Nanobody recognition of Gins3 from Symbiodinium

The target was Gins3 from Symbiodinium, possibly a single domain of the protein. In eukaryotes, Gins3 is a subunit of the GINS complex of DNA replication.

Target sequence: MPARTRDYWDIDEILAEEYEVMMTSFYNIIGGGVLYPNSGGSRPRDLKAGFKVCVPLGLARKLALRDVVDIELPAHFGEEMQESLRVDPLVCRLGEKSPYYFEAGMKIASLLKQPALEEILMEAFRRRWVEIVTLTPSHGETLSFNPVKDPVHSFFPHTLTAVEEDFSKGSKEAETCFRKYLHKFTHSNIEVASHLVDLPESKRARV

Starting nanobody: EVQLVESGGGVVQPGGSLRLSCVASRITYGRFSGAWYRQTPGNQRDWLATIKYRGRAFYADSVKGRFTVSRDNAKNTVYLQMNSLRPEDTALYYCRDEFNGYWGQGTLVTVSS

The site combined strand residues, including Lys52 and Asp70, with loop residues such as Phe26, Tyr27, Asp67, Glu72, Leu73 and Gln114, and the helical residues Glu79 and Leu112. Numbering runs sequentially along each chain and follows no antibody scheme. All structures and binding effects described here were predicted by computation, and none was measured. Each trial made one replacement in the parent sequence, the best design up to that point.

1. Arg96Asn changed a CDR3 arginine that formed a salt bridge with target Glu72 and lay against target Lys52, despite their like charges. The variant was predicted to bind far worse, with no reliable placement on the target. A short, neutral amide probably could not replace the long reach to Glu72.

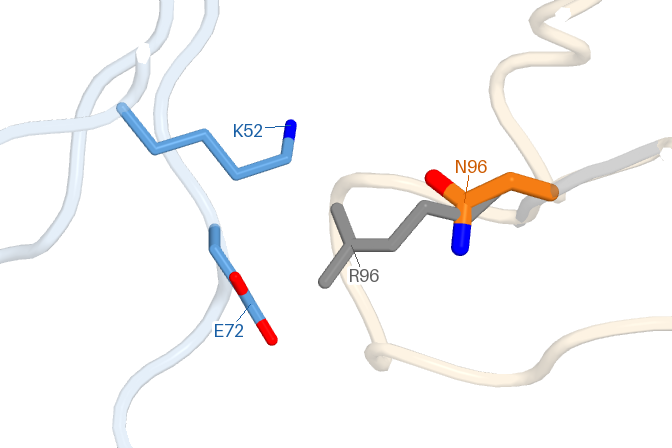
Arg96Asn beside target Lys52 and Glu72, with the old side chain gray, the new one orange and target residues blue. In every panel, a dashed line is a polar contact in that particular model; the text follows the consensus of the predictions, so the two can differ.

2. Ser33Phe enlarged a CDR1 residue that only grazed target Asp70. The modelled interaction became much weaker, and its geometry uncertain. A bulky ring may have found too little room beside the carboxylate, with which it could not form a conventional hydrogen bond.

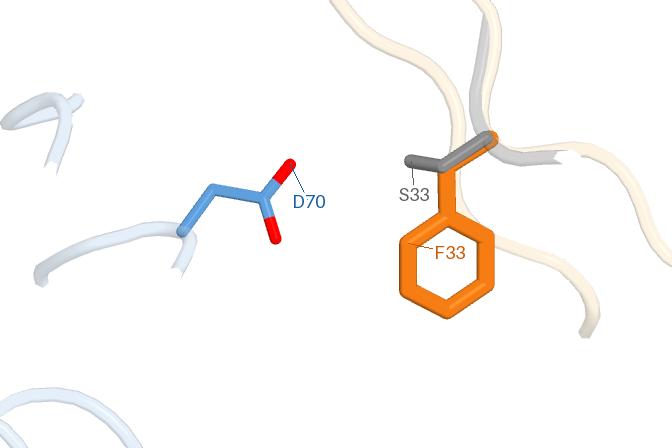
Ser33Phe near target Asp70.

3. Arg96Glu reversed the charge of the residue that paired with target Glu72 and rested on target Lys52. Predicted binding was far worse, and no dependable complex emerged. Any attraction to the lysine apparently failed to offset trading a salt bridge for repulsion from Glu72.

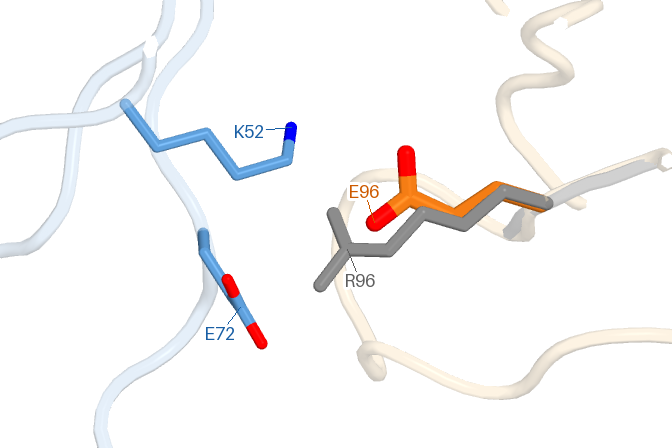
Arg96Glu with target Lys52 and Glu72.

4. Thr28Lys replaced a CDR1 threonine that hydrogen-bonded to target Glu79. The modelled interaction weakened greatly, leaving the nanobody's position in doubt. Although lysine complemented the glutamate in charge, it may have been too long and flexible to reproduce the close hydroxyl contact.

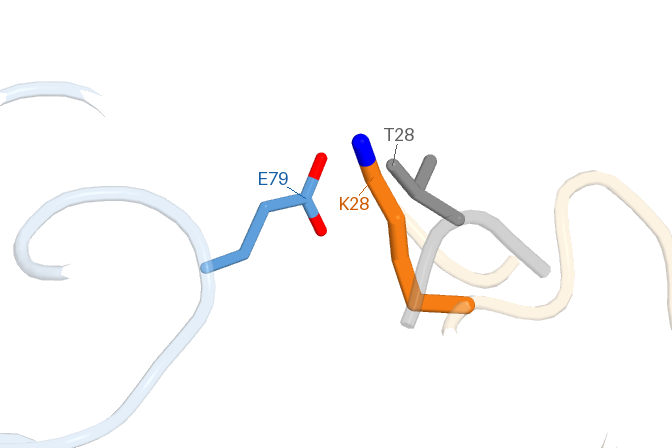
Thr28Lys next to target Glu79.

5. Lys52Tyr altered the nanobody's own Lys52, in CDR2, which made a salt bridge with target Asp70. This design was predicted to bind much worse and had no trustworthy binding arrangement. Losing a flexible positive group beside an acidic patch was the likely cause.

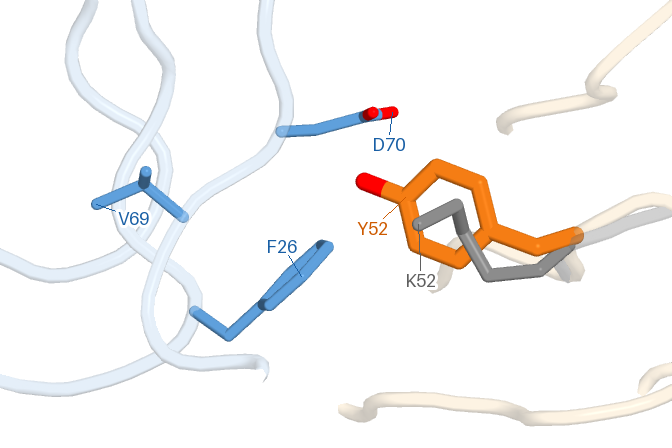
Lys52Tyr among target Phe26, Val69 and Asp70.

6. Tyr29Gly removed a CDR1 side chain that packed against target Glu79 and Gln82. A far weaker modelled interaction followed, without a well-defined orientation. Glycine offered no side chain to pack and may also have loosened the loop.

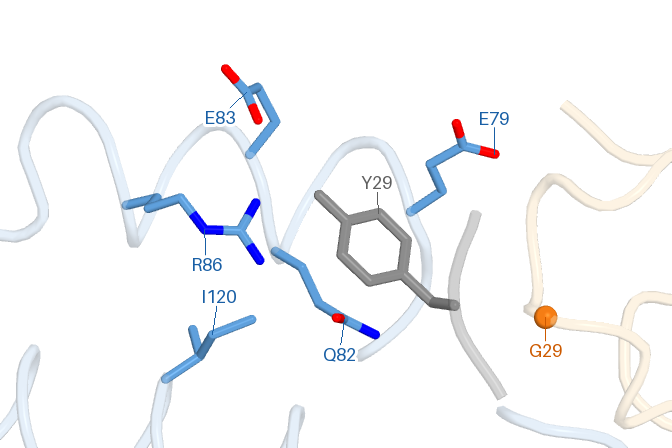
Tyr29Gly near target Glu79, Gln82 and Glu83.

7. Phe58Tyr added a hydroxyl to a CDR2 ring that lay against target Phe26, Tyr27 and Asp67. The variant was predicted to bind far worse and could not be placed with confidence. Burying a polar group may have been costly, but the contacts did not explain so large an effect.

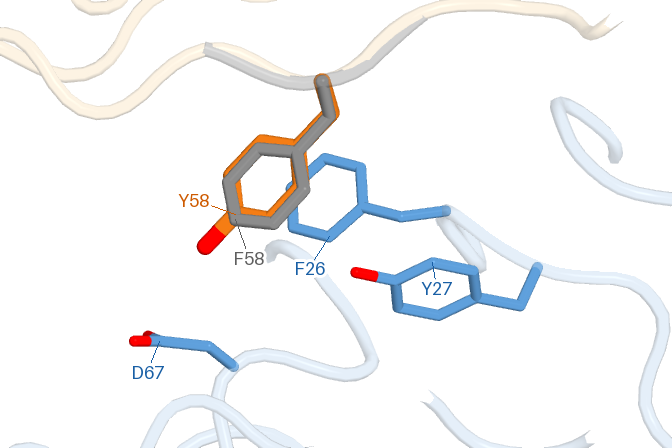
Phe58Tyr with target Phe26, Tyr27 and Asp67.

8. Arg56Asp replaced a CDR2 arginine that both packed against target Asp67 and formed a salt bridge with it. The modelled interaction was much weaker, and no convincing complex formed. Two carboxylates would have faced each other where opposite charges had paired, probably pushing the surfaces apart.

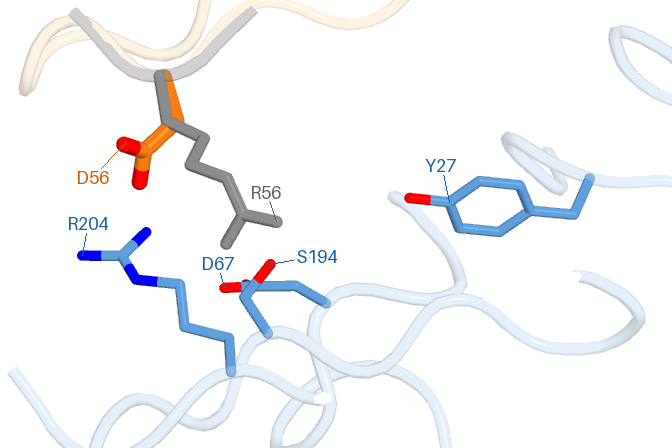
Arg56Asp near target Tyr27 and Asp67.

9. Arg96Lys kept the positive charge of the CDR3 residue between target Glu72 and Lys52. It was predicted to bind far worse, with no secure fit. Together with the asparagine and glutamate variants, this suggested that charge alone was insufficient, and that arginine's reach and flat, hydrogen-bonding guanidinium group mattered.

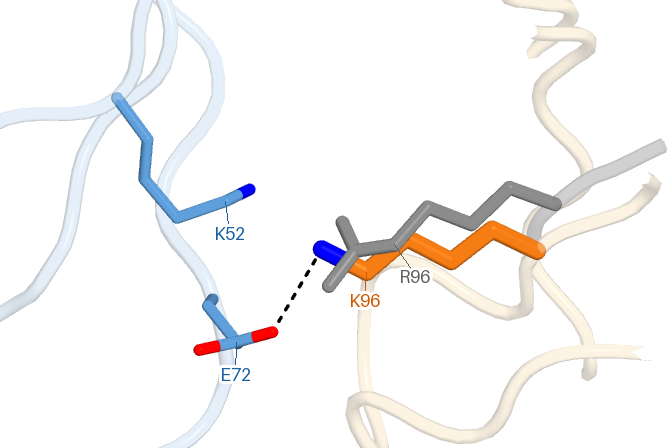
Arg96Lys alongside target Lys52 and Glu72.

10. Lys52His put an imidazole in place of the CDR2 amine that paired with target Asp70. Predicted binding became much worse, and the docking was unreliable. Histidine, shorter than lysine and mostly uncharged at neutral pH, presumably shared tyrosine's inability to sustain the salt bridge.

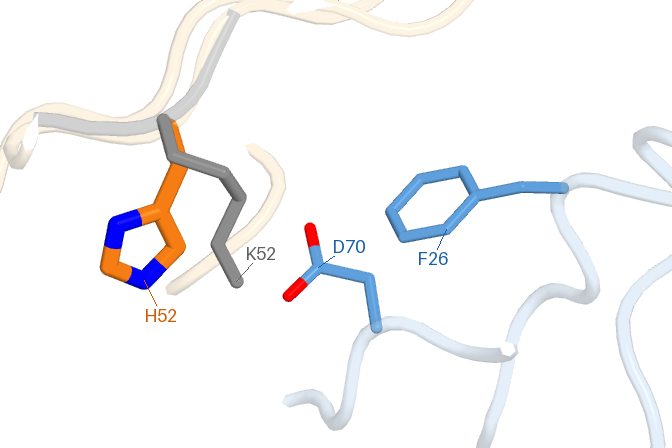
Lys52His beside target Phe26 and Asp70.

11. Thr50Tyr enlarged a CDR2 residue that packed on target Phe26. The modelled interaction grew far weaker and lacked a credible geometry. Nanobody Trp47 and Phe58 already touched the same phenylalanine, so another ring probably crowded the cluster.

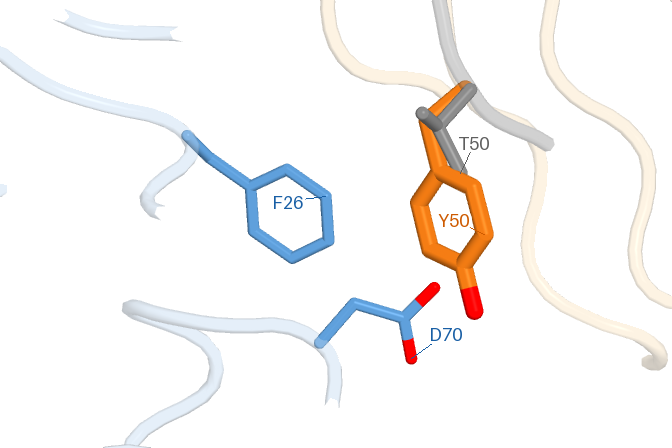
Thr50Tyr close to target Phe26 and Asp70.

12. Gly101Tyr introduced a ring at a CDR3 position that made only glancing contact with target Glu72. The design was predicted to bind much worse, and its placement remained unresolved. The ring may have clashed, or the loop may have needed a backbone conformation accessible mainly to glycine.

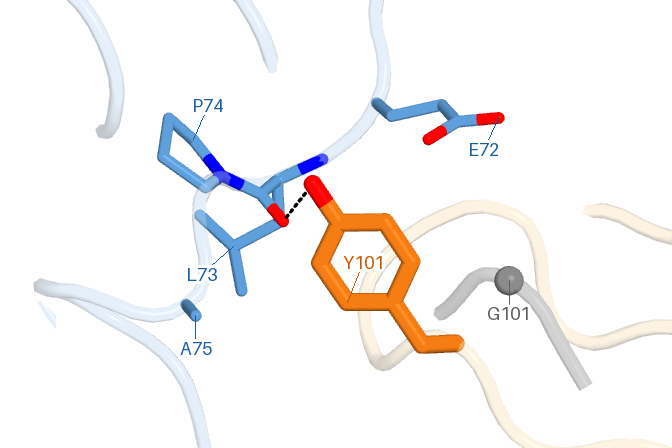
Gly101Tyr near target Glu72, Leu73, Pro74 and Ala75.

13. Gly101Asn placed a smaller, polar side chain at the same position on the fringe of target Glu72. The modelled interaction was far weaker, with no reliable bound structure. Since two such different residues fared alike, glycine's small size or backbone freedom seemed important.

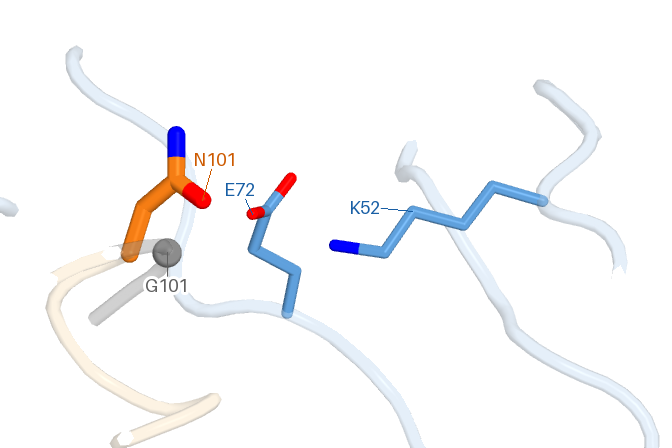
Gly101Asn with target Lys52 and Glu72.

14. Tyr29Met exchanged the CDR1 ring lying on target Glu79 and Gln82 for a flexible, nonpolar chain. The variant was predicted to bind better and became the parent sequence. Met29 packed against target Leu73 and Gln82, its backbone hydrogen-bonded to target Gln114, and nanobody Thr28 gained packing against Glu79. Methionine probably fitted this surface more readily than a rigid ring while supplying the bulk that glycine lacked.

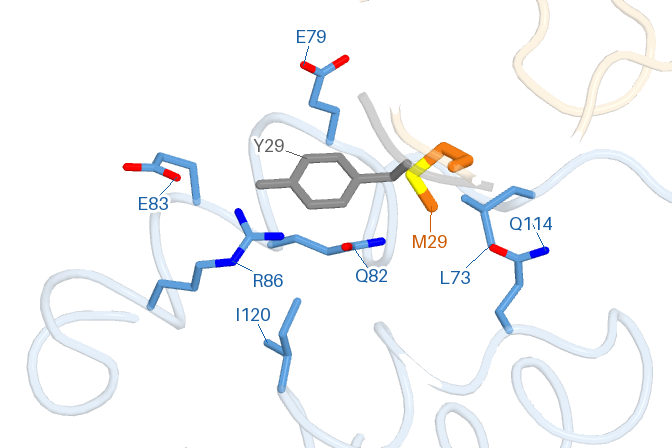
Tyr29Met among target Leu73, Glu79, Gln82 and Gln114.

15. Phe99Tyr added a hydroxyl to a CDR3 residue that packed on target Leu73, Leu112 and Gln114 and shared a backbone-to-backbone hydrogen bond with Leu73. The modelled interaction was essentially unchanged, and the parent sequence was retained. Tyr99 kept the hydrogen bond but packed only on Leu112. Elsewhere, nanobody Phe58 gained packing on target Asp67, while Thr28 lost its packing on target Glu79. The preserved backbone bond may explain why the replacement was tolerated.

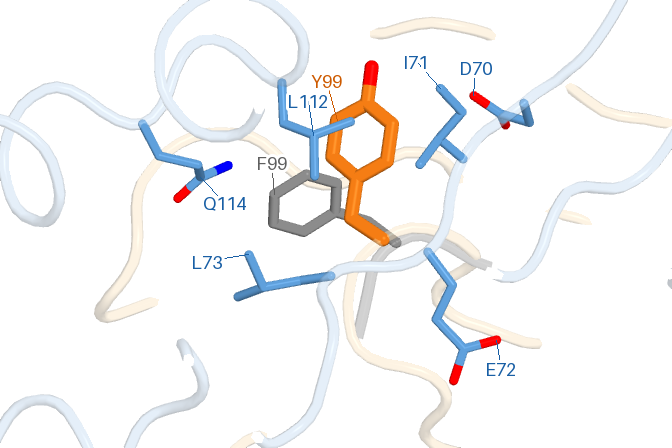
Phe99Tyr with target Leu73, Leu112 and Gln114.

16. Arg31Glu reversed the charge of a CDR1 residue that brushed target Leu112, Lys113 and Gln114. It was predicted to bind far worse, with no dependable orientation, and was not kept. The sparse contacts did not account for this, particularly as the nearby lysine might have favored an acid.

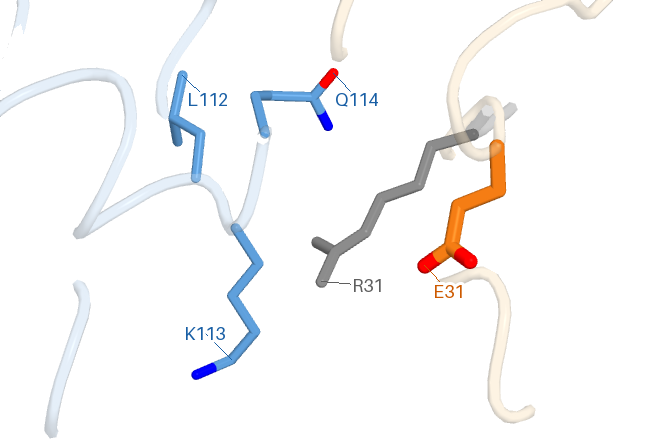
Arg31Glu near target Leu112, Lys113 and Gln114.

17. Phe99Leu substituted a branched aliphatic chain for the CDR3 ring that rested on target Leu73, Leu112 and Gln114 and whose backbone bonded to Leu73. The modelled interaction became stronger, and this variant, still carrying Met29, became the parent sequence. Leu99 kept all those contacts, and nanobody Tyr102 gained a hydrogen bond to target Glu79. Nanobody Glu1 lost a backbone hydrogen bond to Glu79, Thr28 lost its packing there, and Met29 no longer packed on target Gln82. Leucine may have fitted between the target's leucines more comfortably than either aromatic ring.

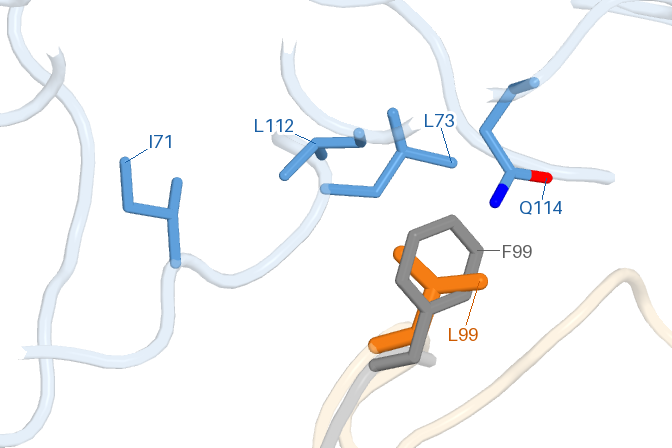
Phe99Leu among target Ile71, Leu73, Leu112 and Gln114.

18. Met29Leu changed a CDR1 residue that by then had no persistent contact with the target. Predicted binding stayed about the same, so the parent sequence kept methionine. Leu29 packed against target Glu79 without evident benefit, suggesting that either medium-sized nonpolar side chain served here.

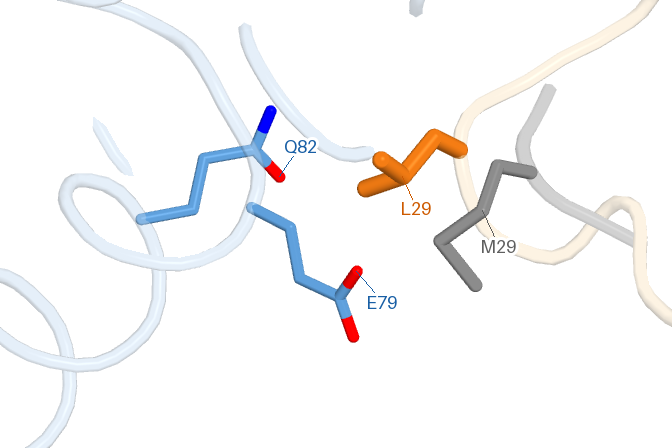
Met29Leu beside target Glu79 and Gln82.

The best design overall combined Tyr29Met and Phe99Leu. It was predicted to bind far better than the starting nanobody, and its interface was modelled with confidence.

Final nanobody: EVQLVESGGGVVQPGGSLRLSCVASRITMGRFSGAWYRQTPGNQRDWLATIKYRGRAFYADSVKGRFTVSRDNAKNTVYLQMNSLRPEDTALYYCRDELNGYWGQGTLVTVSS

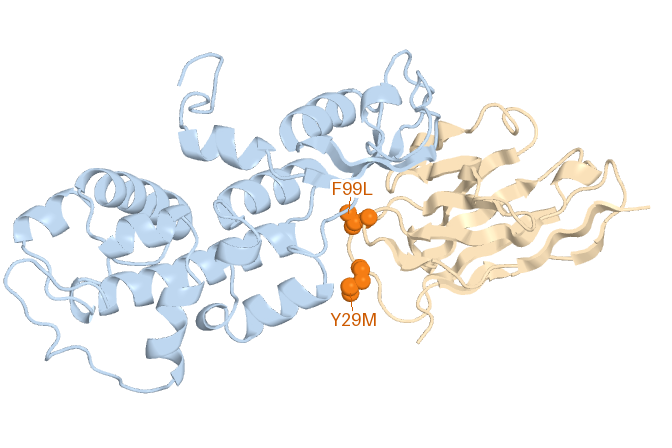
The final complex, with the target pale blue, the nanobody pale orange and side chains differing from the start as orange spheres.

In this model, nanobody Lys52 paired with target Asp67 instead of Asp70, which took a hydrogen bond from nanobody Ser33. Nanobody Arg54 lay near the like charge of target Lys113, a possible liability that went untested.

The predictions favored a binder that met the target's acids with long, positive side chains: Lys52 and Arg56 at the Asp67 and Asp70 patch, and specifically arginine at position 96 for Glu72. Target Lys52 was engaged by nanobody Tyr37 and Glu98, and target Glu79 by Tyr102, although none of these three binder positions was varied. Around target Phe26, the favored arrangement was a compact Thr50 with the rings of Trp47 and Phe58. Leucine was preferred at binder position 99, packing on target Leu73, Leu112 and Gln114 while keeping the backbone bond to Leu73, and methionine or leucine suited position 29.

On the binder, the predictions argued against added bulk at Ser33, Thr50 or Gly101, a hydroxyl on Phe58, lysine in place of Thr28 and glycine at position 29. They also disfavored removing or reversing the positive charges at positions 31, 52, 56 and 96.